# Nanobody side chains at the surface of a BolA-like protein

The target was a BolA-like protein from Alveolata: MFRSLVRMVDQEVVRKKLVDTLKPALLEVNDVSGGCGASYDALIVSDAFEGKRLLDRQRLVNDALKEELKDIHAFTMKCVTPAEWEKRKPS

The starting nanobody, numbered sequentially rather than by an antibody scheme, was: EVQLLESGGGEVQPGGSLRLSCAASGFTLYLYGMSWYRQAPGKQREWVSIIDLMGRTRYAESVKGRFTISRDNAKNTLYLQMSSLRAEDTAVYYCARHDGTLPGRPDVADADYWGQGTLVTVKP

In silico complex, binder last:
Amino acid sequence: MFRSLVRMVDQEVVRKKLVDTLKPALLEVNDVSGGCGASYDALIVSDAFEGKRLLDRQRLVNDALKEELKDIHAFTMKCVTPAEWEKRKPS
Amino acid sequence: EVQLLESGGGEVQPGGSLRLSCAASGFTLYLYGMSWYRQAPGKQREWVSIIDLMGRTRYAESVKGRFTISRDNAKNTLYLQMSSLRAEDTAVYYCARHDGTLPGRPDVADADYWGQGTLVTVKP
Repeated sequence: MFRSLVRMVDQEVVRKKLVDTLKPALLEVNDVSGGCGASYDALIVSDAFEGKRLLDRQRLVNDALKEELKDIHAFTMKCVTPAEWEKRKPS
Repeated sequence: EVQLLESGGGEVQPGGSLRLSCAASGFTLYLYGMSWYRQAPGKQREWVSIIDLMGRTRYAESVKGRFTISRDNAKNTLYLQMSSLRAEDTAVYYCARHDGTLPGRPDVADADYWGQGTLVTVKP
């Protein structure tokens, strides 16, 4: 895939917003647009999701990234608590 | 470009102190888990300490109470303050970056970048 211009959201901007807002125990942020910063996939493990349903968890993330999402074409996320993450980890 | 550069190693007498530094460039240090490892001659690399995204610290049992991990976000630098040094602490010390921090798992580190190392020699 050929890139001619990169003026998208920097991965570190996304990471900073999520860290500062959700205080995650574990955070992975992957640029899935070949480095253009247009599409991201994130794993967010945070106590902030405790007691919240999927849509409410997604709203917390979307609110944290409100400004950045204006310039991101696709943002997919997995939002789990530390307890849920421990149950899902391969052994 | 992500780079980690360790410094501060040298020779020291038993009971002495050293402070190791790890200057980070190409990324913002506090957005990642950061750790120290060491490798003595003829031995496997072993975990020493970690500071996670929230600034919580953990230590290998062999160094608890003697070593302190810390960071200076303004200088983008990780530190390891070593005191009460023993001959068994002789090793090359490495800093490492993690894309995440695994709660309750100090022996599992998915480090994506490593420094070149700095040698610490504790004379017998």

All structures and effects on binding described here were computed, not measured.

## The CDR loops and the target's helix

The first design put glutamine in place of Arg105, a binder residue in CDR3 with no stable contact with the target. The mutation was predicted to be tolerated, and the starting nanobody remained the current lead. Glutamine found no steady partner either, which probably explains the neutral result, although the binder's Leu31 gained a contact with the target's Glu12.

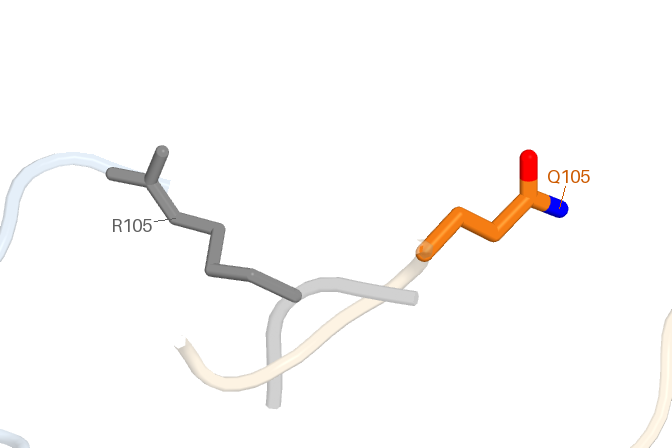
Glutamine (orange) in place of Arg105 (gray), with the old binder laid onto the new pose and no target residue (blue in other close-ups) near enough to draw. Dashes in these pictures mark polar contacts in a single prediction; the discussion ignores those that don't recur across predictions.

The next design had proline in place of Leu31 and leucine in place of Arg105. Arg105 had no regular partner, while Leu31, in CDR1, lay against the target's helical Arg15, Lys16 and Val19 and hydrogen-bonded to Arg15 through its backbone. The pair was predicted to be damaging, and the complex could not be modelled reliably. Proline may have distorted the loop and covered less of the helix, but its effect was not isolated.

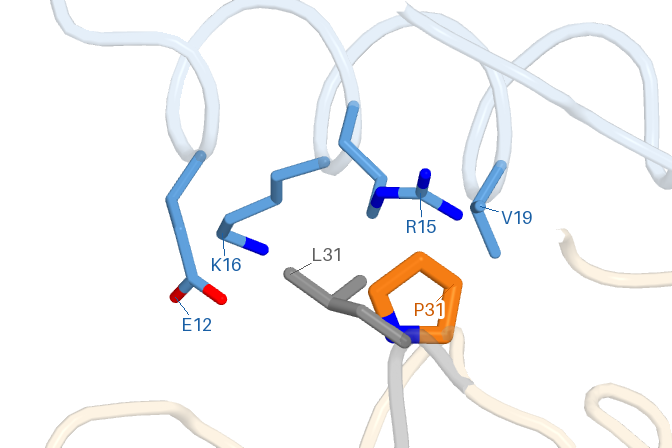
Proline in place of Leu31, laid onto the earlier pose beside the target's Glu12, Arg15, Lys16 and Val19.

Histidine in place of Tyr30 came together with valine in place of Gly100. The tyrosine had hydrogen-bonded to the target's Lys16, and the glycine had grazed its Leu26 and Leu27. This combination was predicted to be damaging and gave no dependable binding geometry. The shorter histidine might have missed the lysine, or the branched valine might have restricted CDR3.

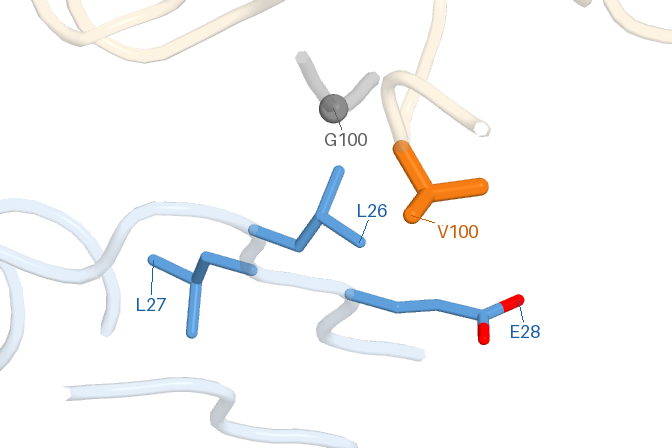
Valine in place of Gly100, with the target's Leu26, Leu27 and Glu28.

Alanine in place of Thr28 altered a CDR1 residue that hydrogen-bonded to the target's Glu12 through both backbone and side chain. It was predicted to be tolerated, but was not carried forward. The backbone bond survived and the binder's Leu31 gained contact with the same glutamate, so the threonine hydroxyl appeared dispensable.

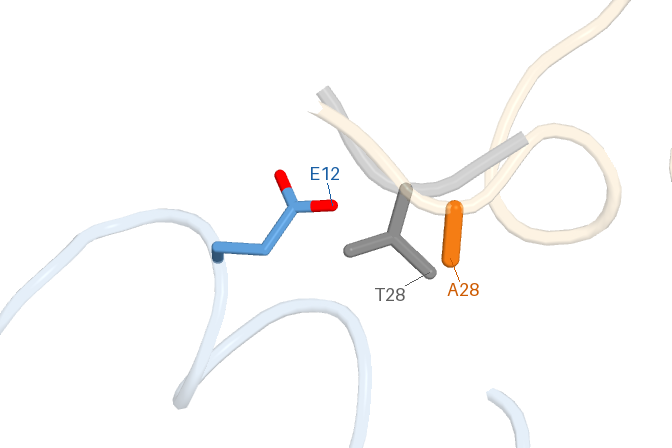
Alanine in place of Thr28, beside the target's Glu12.

## Contacts along the helix and neighbouring strand

In CDR2, isoleucine was tried in place of Leu53, which rested on Leu27 of the target's strand. The swap was predicted to be tolerated, leaving the current lead unchanged. Isoleucine leaned on the target's Val19 instead, and the binder's Leu31 again reached the target's Glu12. One hydrophobic contact seemed to have replaced another of similar value.

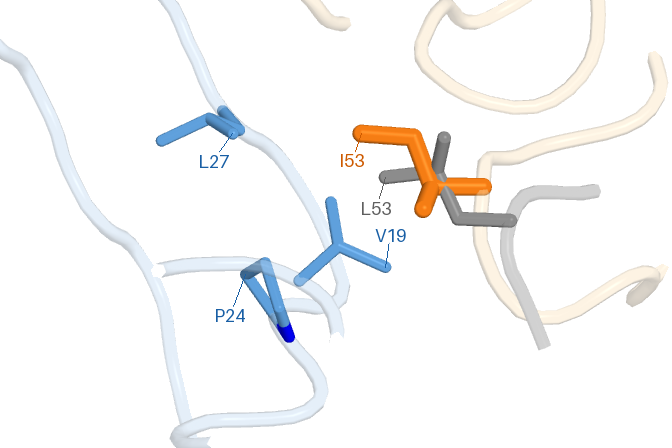
Isoleucine in place of Leu53, with the target's Val19, Pro24 and Leu27.

Another design combined threonine in place of Arg56 with glycine in place of Leu102. The arginine had no lasting contact, and the leucine brushed the target's Leu26 and Lys89. Together the mutations were predicted to be damaging, and the binder's placement became uncertain. Such sparse contacts did not explain the loss.

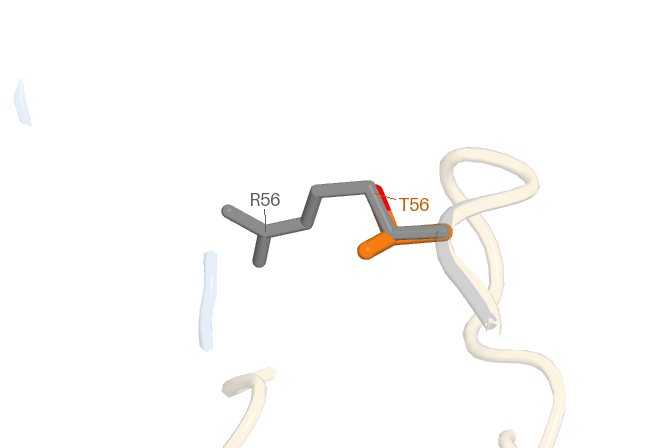
Threonine in place of Arg56, laid onto the earlier pose, with no target residue near enough to draw.

Alanine was then put in place of Tyr32, a CDR1 residue that hydrogen-bonded to the target's Glu12 and lay against its Arg15. By itself, this mutation was predicted to be damaging. No trustworthy complex emerged, but alanine lacks both the hydroxyl that can bond to a carboxylate and the ring that can cover an arginine, so either or both probably mattered.

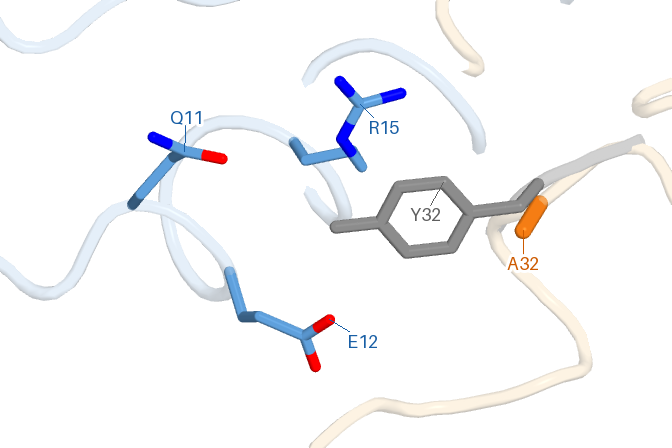
Alanine in place of Tyr32, laid onto the earlier pose near the target's Gln11, Glu12 and Arg15.

Tyrosine in place of Leu53 revisited the contact with the target's Leu27. The substitution was predicted to be damaging and left the binding mode unresolved. Since isoleucine had been accepted, the site plausibly suited a medium aliphatic side chain better than a long aromatic one with a polar tip.

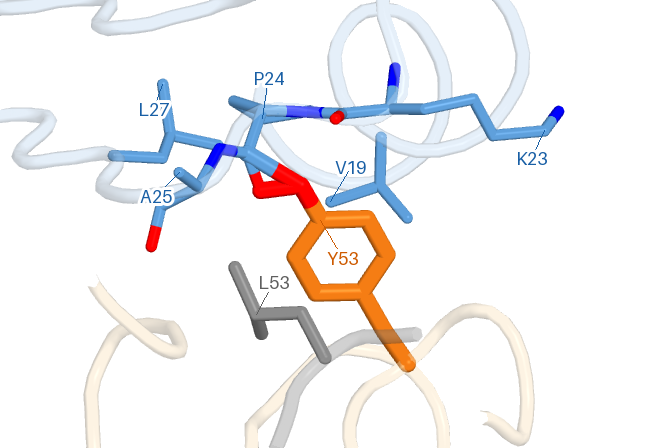
Tyrosine in place of Leu53, among the target's Val19, Lys23, Pro24, Ala25 and Leu27.

Valine in place of Leu31 and leucine in place of Tyr32 changed neighbours that between them touched the target's Glu12, Arg15, Lys16 and Val19. The double mutation was predicted to be damaging, with no reliable model of the complex. The smaller side chains may have covered the helix poorly, and leucine could not supply the tyrosine's hydroxyl.

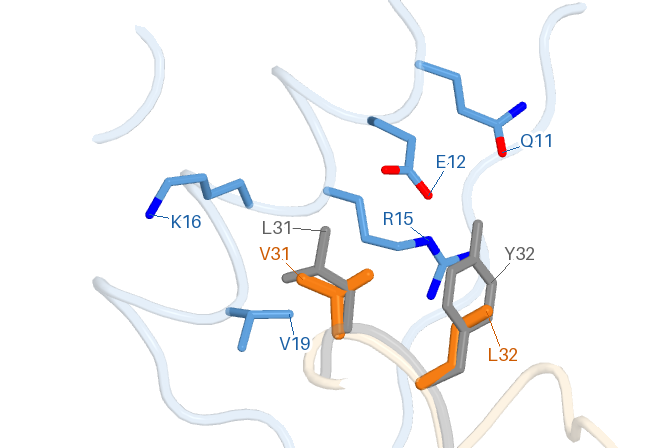
Valine in place of Leu31 and leucine in place of Tyr32, laid onto the earlier pose with the target's Gln11, Glu12, Arg15, Lys16 and Val19.

## CDR3 and the flanking loops

The next design placed asparagine in place of Asp99 and arginine in place of Leu102. The aspartate had formed a salt bridge with the target's Arg15, while the leucine skimmed its Leu26 and Lys89. The pair was predicted to be strongly advantageous, and this design became the current lead.

The binder's Asn99 hydrogen-bonded to the target's Arg15 through both backbone and side chain. It also bonded to the target's Asn30 and Val29 backbone and lay against its Glu28. Arg102 made only glancing contact with the target's Leu26, and the binder's Pro103 settled onto the target's Trp85. Unlike a carboxylate, an amide can donate hydrogen bonds and sit beside a glutamate without charge repulsion. That offered a plausible explanation, although neither mutation was tested alone.

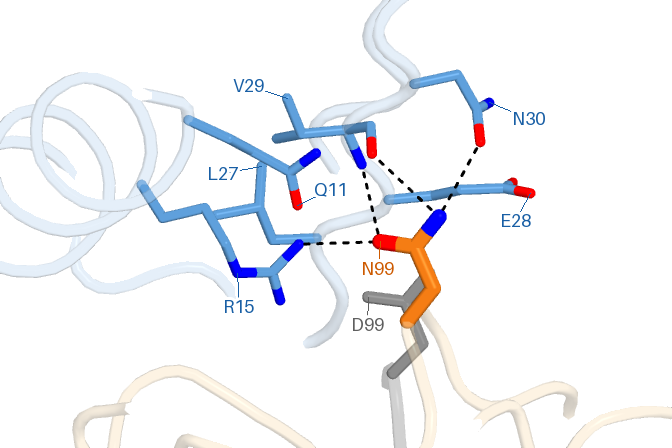
Asparagine in place of Asp99, with the target's Gln11, Arg15, Leu27, Glu28, Val29 and Asn30.

On this background, arginine was introduced in place of both Asn99 and Pro103. The asparagine held the polar network just described, and the proline rested on the target's Trp85 and Glu86. The change was predicted to be damaging. Arg99 scarcely met the target's Arg15, Leu27 and Glu28, and Arg103 only brushed its Trp85. Long, flexible side chains apparently could not reproduce the close fit of the compact ones.

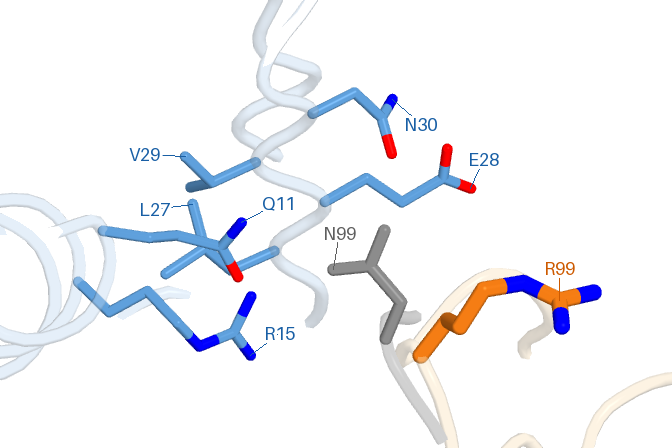
Arginine in place of Asn99, with the target's Gln11, Arg15, Leu27, Glu28, Val29 and Asn30.

Glutamate in place of Tyr30 was paired with histidine in place of Gly100. In the current lead, the tyrosine hydrogen-bonded to the target's Lys16 and Asp20 and covered its Val19, while the glycine grazed its Leu27 and Glu28. These mutations were predicted to be damaging. Glu30 kept no stable contact, His100 pressed against the target's Glu28, and the binder's Asn99 lost its backbone bond to the target's Arg15. Loss of the tyrosine ring, repulsion from Asp20 or a shift in CDR3 could each have contributed.

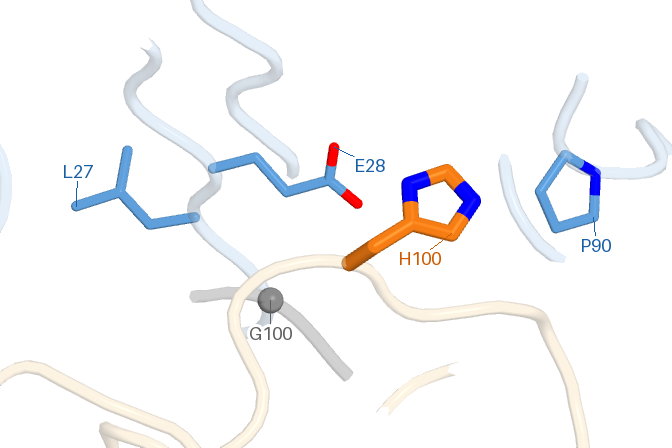
Histidine in place of Gly100, with the target's Leu27, Glu28 and Pro90.

Asparagine in place of Thr28 returned to the residue whose backbone and hydroxyl bonded to the target's Glu12. Predicted to be tolerated, it did not displace the current lead. As with alanine, the backbone bond persisted and the binder's Leu31 gained contact with that glutamate, again suggesting that this side chain mattered little.

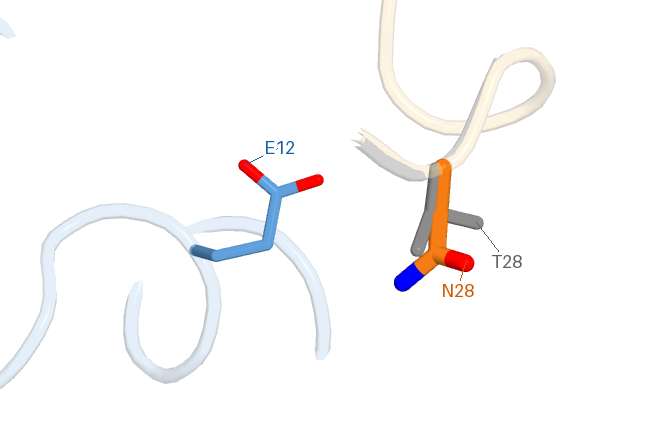
Asparagine in place of Thr28, beside the target's Glu12.

Histidine was next put in place of Thr101, which lightly touched the target's Leu26. This single mutation was predicted to be highly advantageous, and it joined Asn99 and Arg102 in the current lead.

His101 packed against Leu26, and the binder's Gly100 formed a backbone-to-backbone hydrogen bond with the target's Leu27. Farther away, the binder's Arg56 gained a salt bridge to the target's Asp47, and the binder's Gly104 backbone bonded to the target's Glu86. In exchange, the binder's Leu53 and Met54 lost contact with the target's Leu26 and Ala25, respectively, and Asn99 gave up its backbone bond to the target's Arg15. The broader side chain probably helped seat CDR3 along the strand, so that the benefit spread beyond the mutated residue.

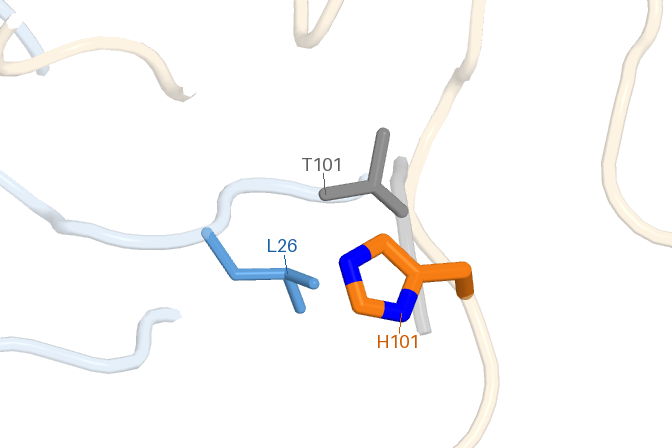
Histidine in place of Thr101, beside the target's Leu26.

## Around the target's strand and Trp85

Threonine in place of Leu53 was combined with leucine in place of Gly100. Leu53 had rested on the target's Pro24 and Leu27, and the glycine had bonded to the backbone of Leu27. The pair was predicted to be severely damaging. Thr53 touched the target's Val19 and hydrogen-bonded to its Pro24 backbone, while Leu100 lay against its Leu26, Glu28, Leu43 and Trp85. However, the backbone bond at position 100 disappeared, as did the bond from the binder's Tyr32 to the target's Glu12. The added packing seemingly came at the cost of a well-aligned interface.

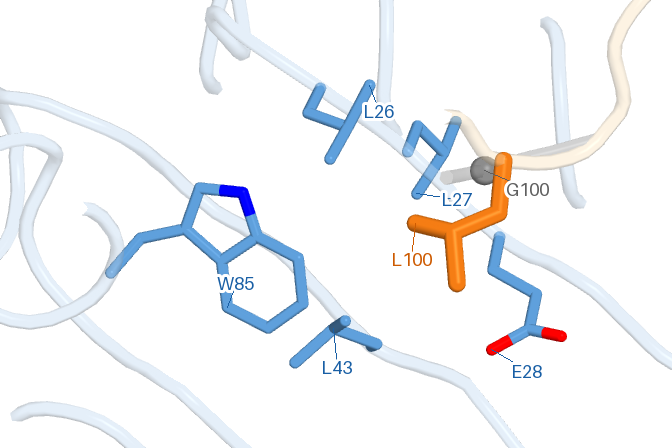
Leucine in place of Gly100, among the target's Leu26, Leu27, Glu28, Leu43 and Trp85.

A further design carried lysine in place of Tyr30 and methionine in place of His101. The tyrosine had covered the target's Val19 and bonded to its Asp20, and the histidine had lain on its Leu26. In the prediction, this was very damaging. Lys30 found no steady partner, though Met101 still reached Leu26. The binder's Asn99 regained its backbone bond to the target's Arg15, but the links from its Leu53, Arg56 and Gly100 to the target's Pro24, Asp47 and Leu27, respectively, were lost. Flexible chains may have positioned the loops less well than rings, although the two mutations' effects could not be separated.

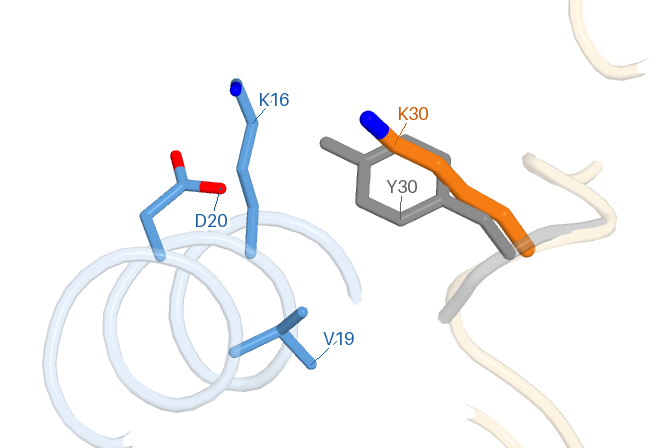
Lysine in place of Tyr30, with the target's Lys16, Val19 and Asp20.

Glutamine in place of Asn99 came with leucine in place of Pro103. The asparagine had bonded to the target's Arg15, Val29 and Asn30 and touched its Glu28, while the proline lay against its Trp85, Arg88 and Lys89. The mutations were predicted to be strongly damaging. Gln99 kept only the Glu28 contact, and Leu103 spread over the target's Ala25, Leu26, Pro82, Trp85 and Glu86. The binder's Tyr32, Gly100 and Gly104 all lost their hydrogen bonds to the target. Glutamine's extra methylene may have misplaced the amide, and removing proline may have loosened the loop.

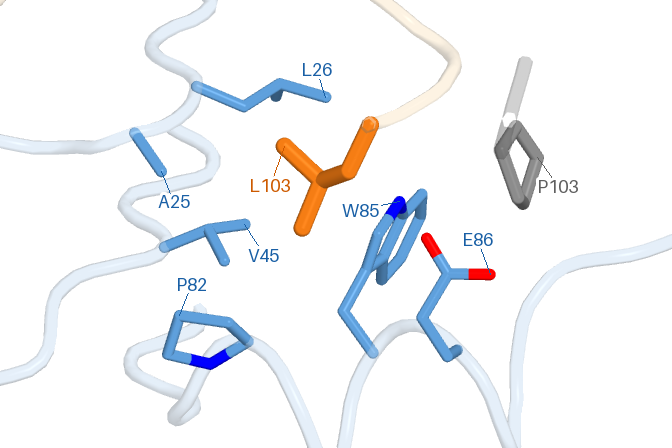
Leucine in place of Pro103, with the old binder laid onto the new pose near the target's Ala25, Leu26, Val45, Pro82, Trp85 and Glu86.

## The interface as a whole

The best design carried asparagine in place of Asp99, histidine in place of Thr101 and arginine in place of Leu102, and was predicted to bind far better than the starting nanobody: EVQLLESGGGEVQPGGSLRLSCAASGFTLYLYGMSWYRQAPGKQREWVSIIDLMGRTRYAESVKGRFTISRDNAKNTLYLQMSSLRAEDTAVYYCARHNGHRPGRPDVADADYWGQGTLVTVKP

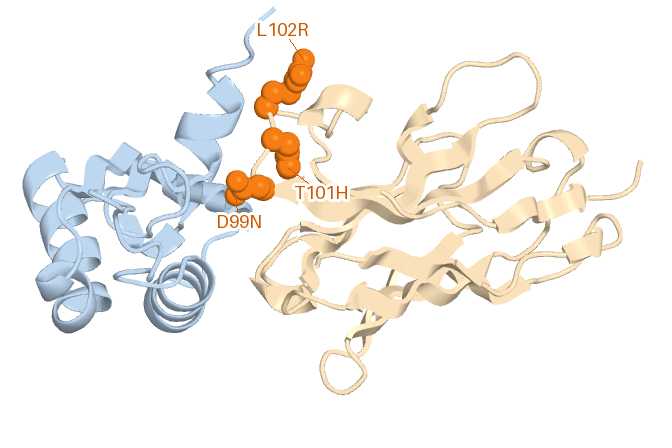
The final complex, with the target pale blue, the binder pale orange and the side chains that differ from the start as orange spheres.

Against the target's helix, the predictions favored keeping the binder's Tyr30, Leu31 and Tyr32, which combined nonpolar cover with hydrogen bonds to the stretch from the target's Glu12 to Asp20. The evidence was clearest for Tyr32, the only one mutated alone. Binder position 28 appeared to work through its backbone and accepted alanine or asparagine. In CDR2, position 53 suited leucine or isoleucine but not tyrosine, while Met54 and Arg56 met the target's Lys23 and Asp47.

Along the target's strand and around its Trp85, the predictions favored a CDR3 with a short neutral amide at 99, glycine at 100, histidine at 101 and proline at 103, with Gly104 adding a backbone bond. Of these, only the histidine's benefit was isolated. They disfavored designs that shrank the CDR1 side chains at 31 and 32, lengthened residue 99, added a side chain at 100 or replaced Pro103. Extra hydrophobic contact was not predicted to pay when it came with the loss of these hydrogen bonds.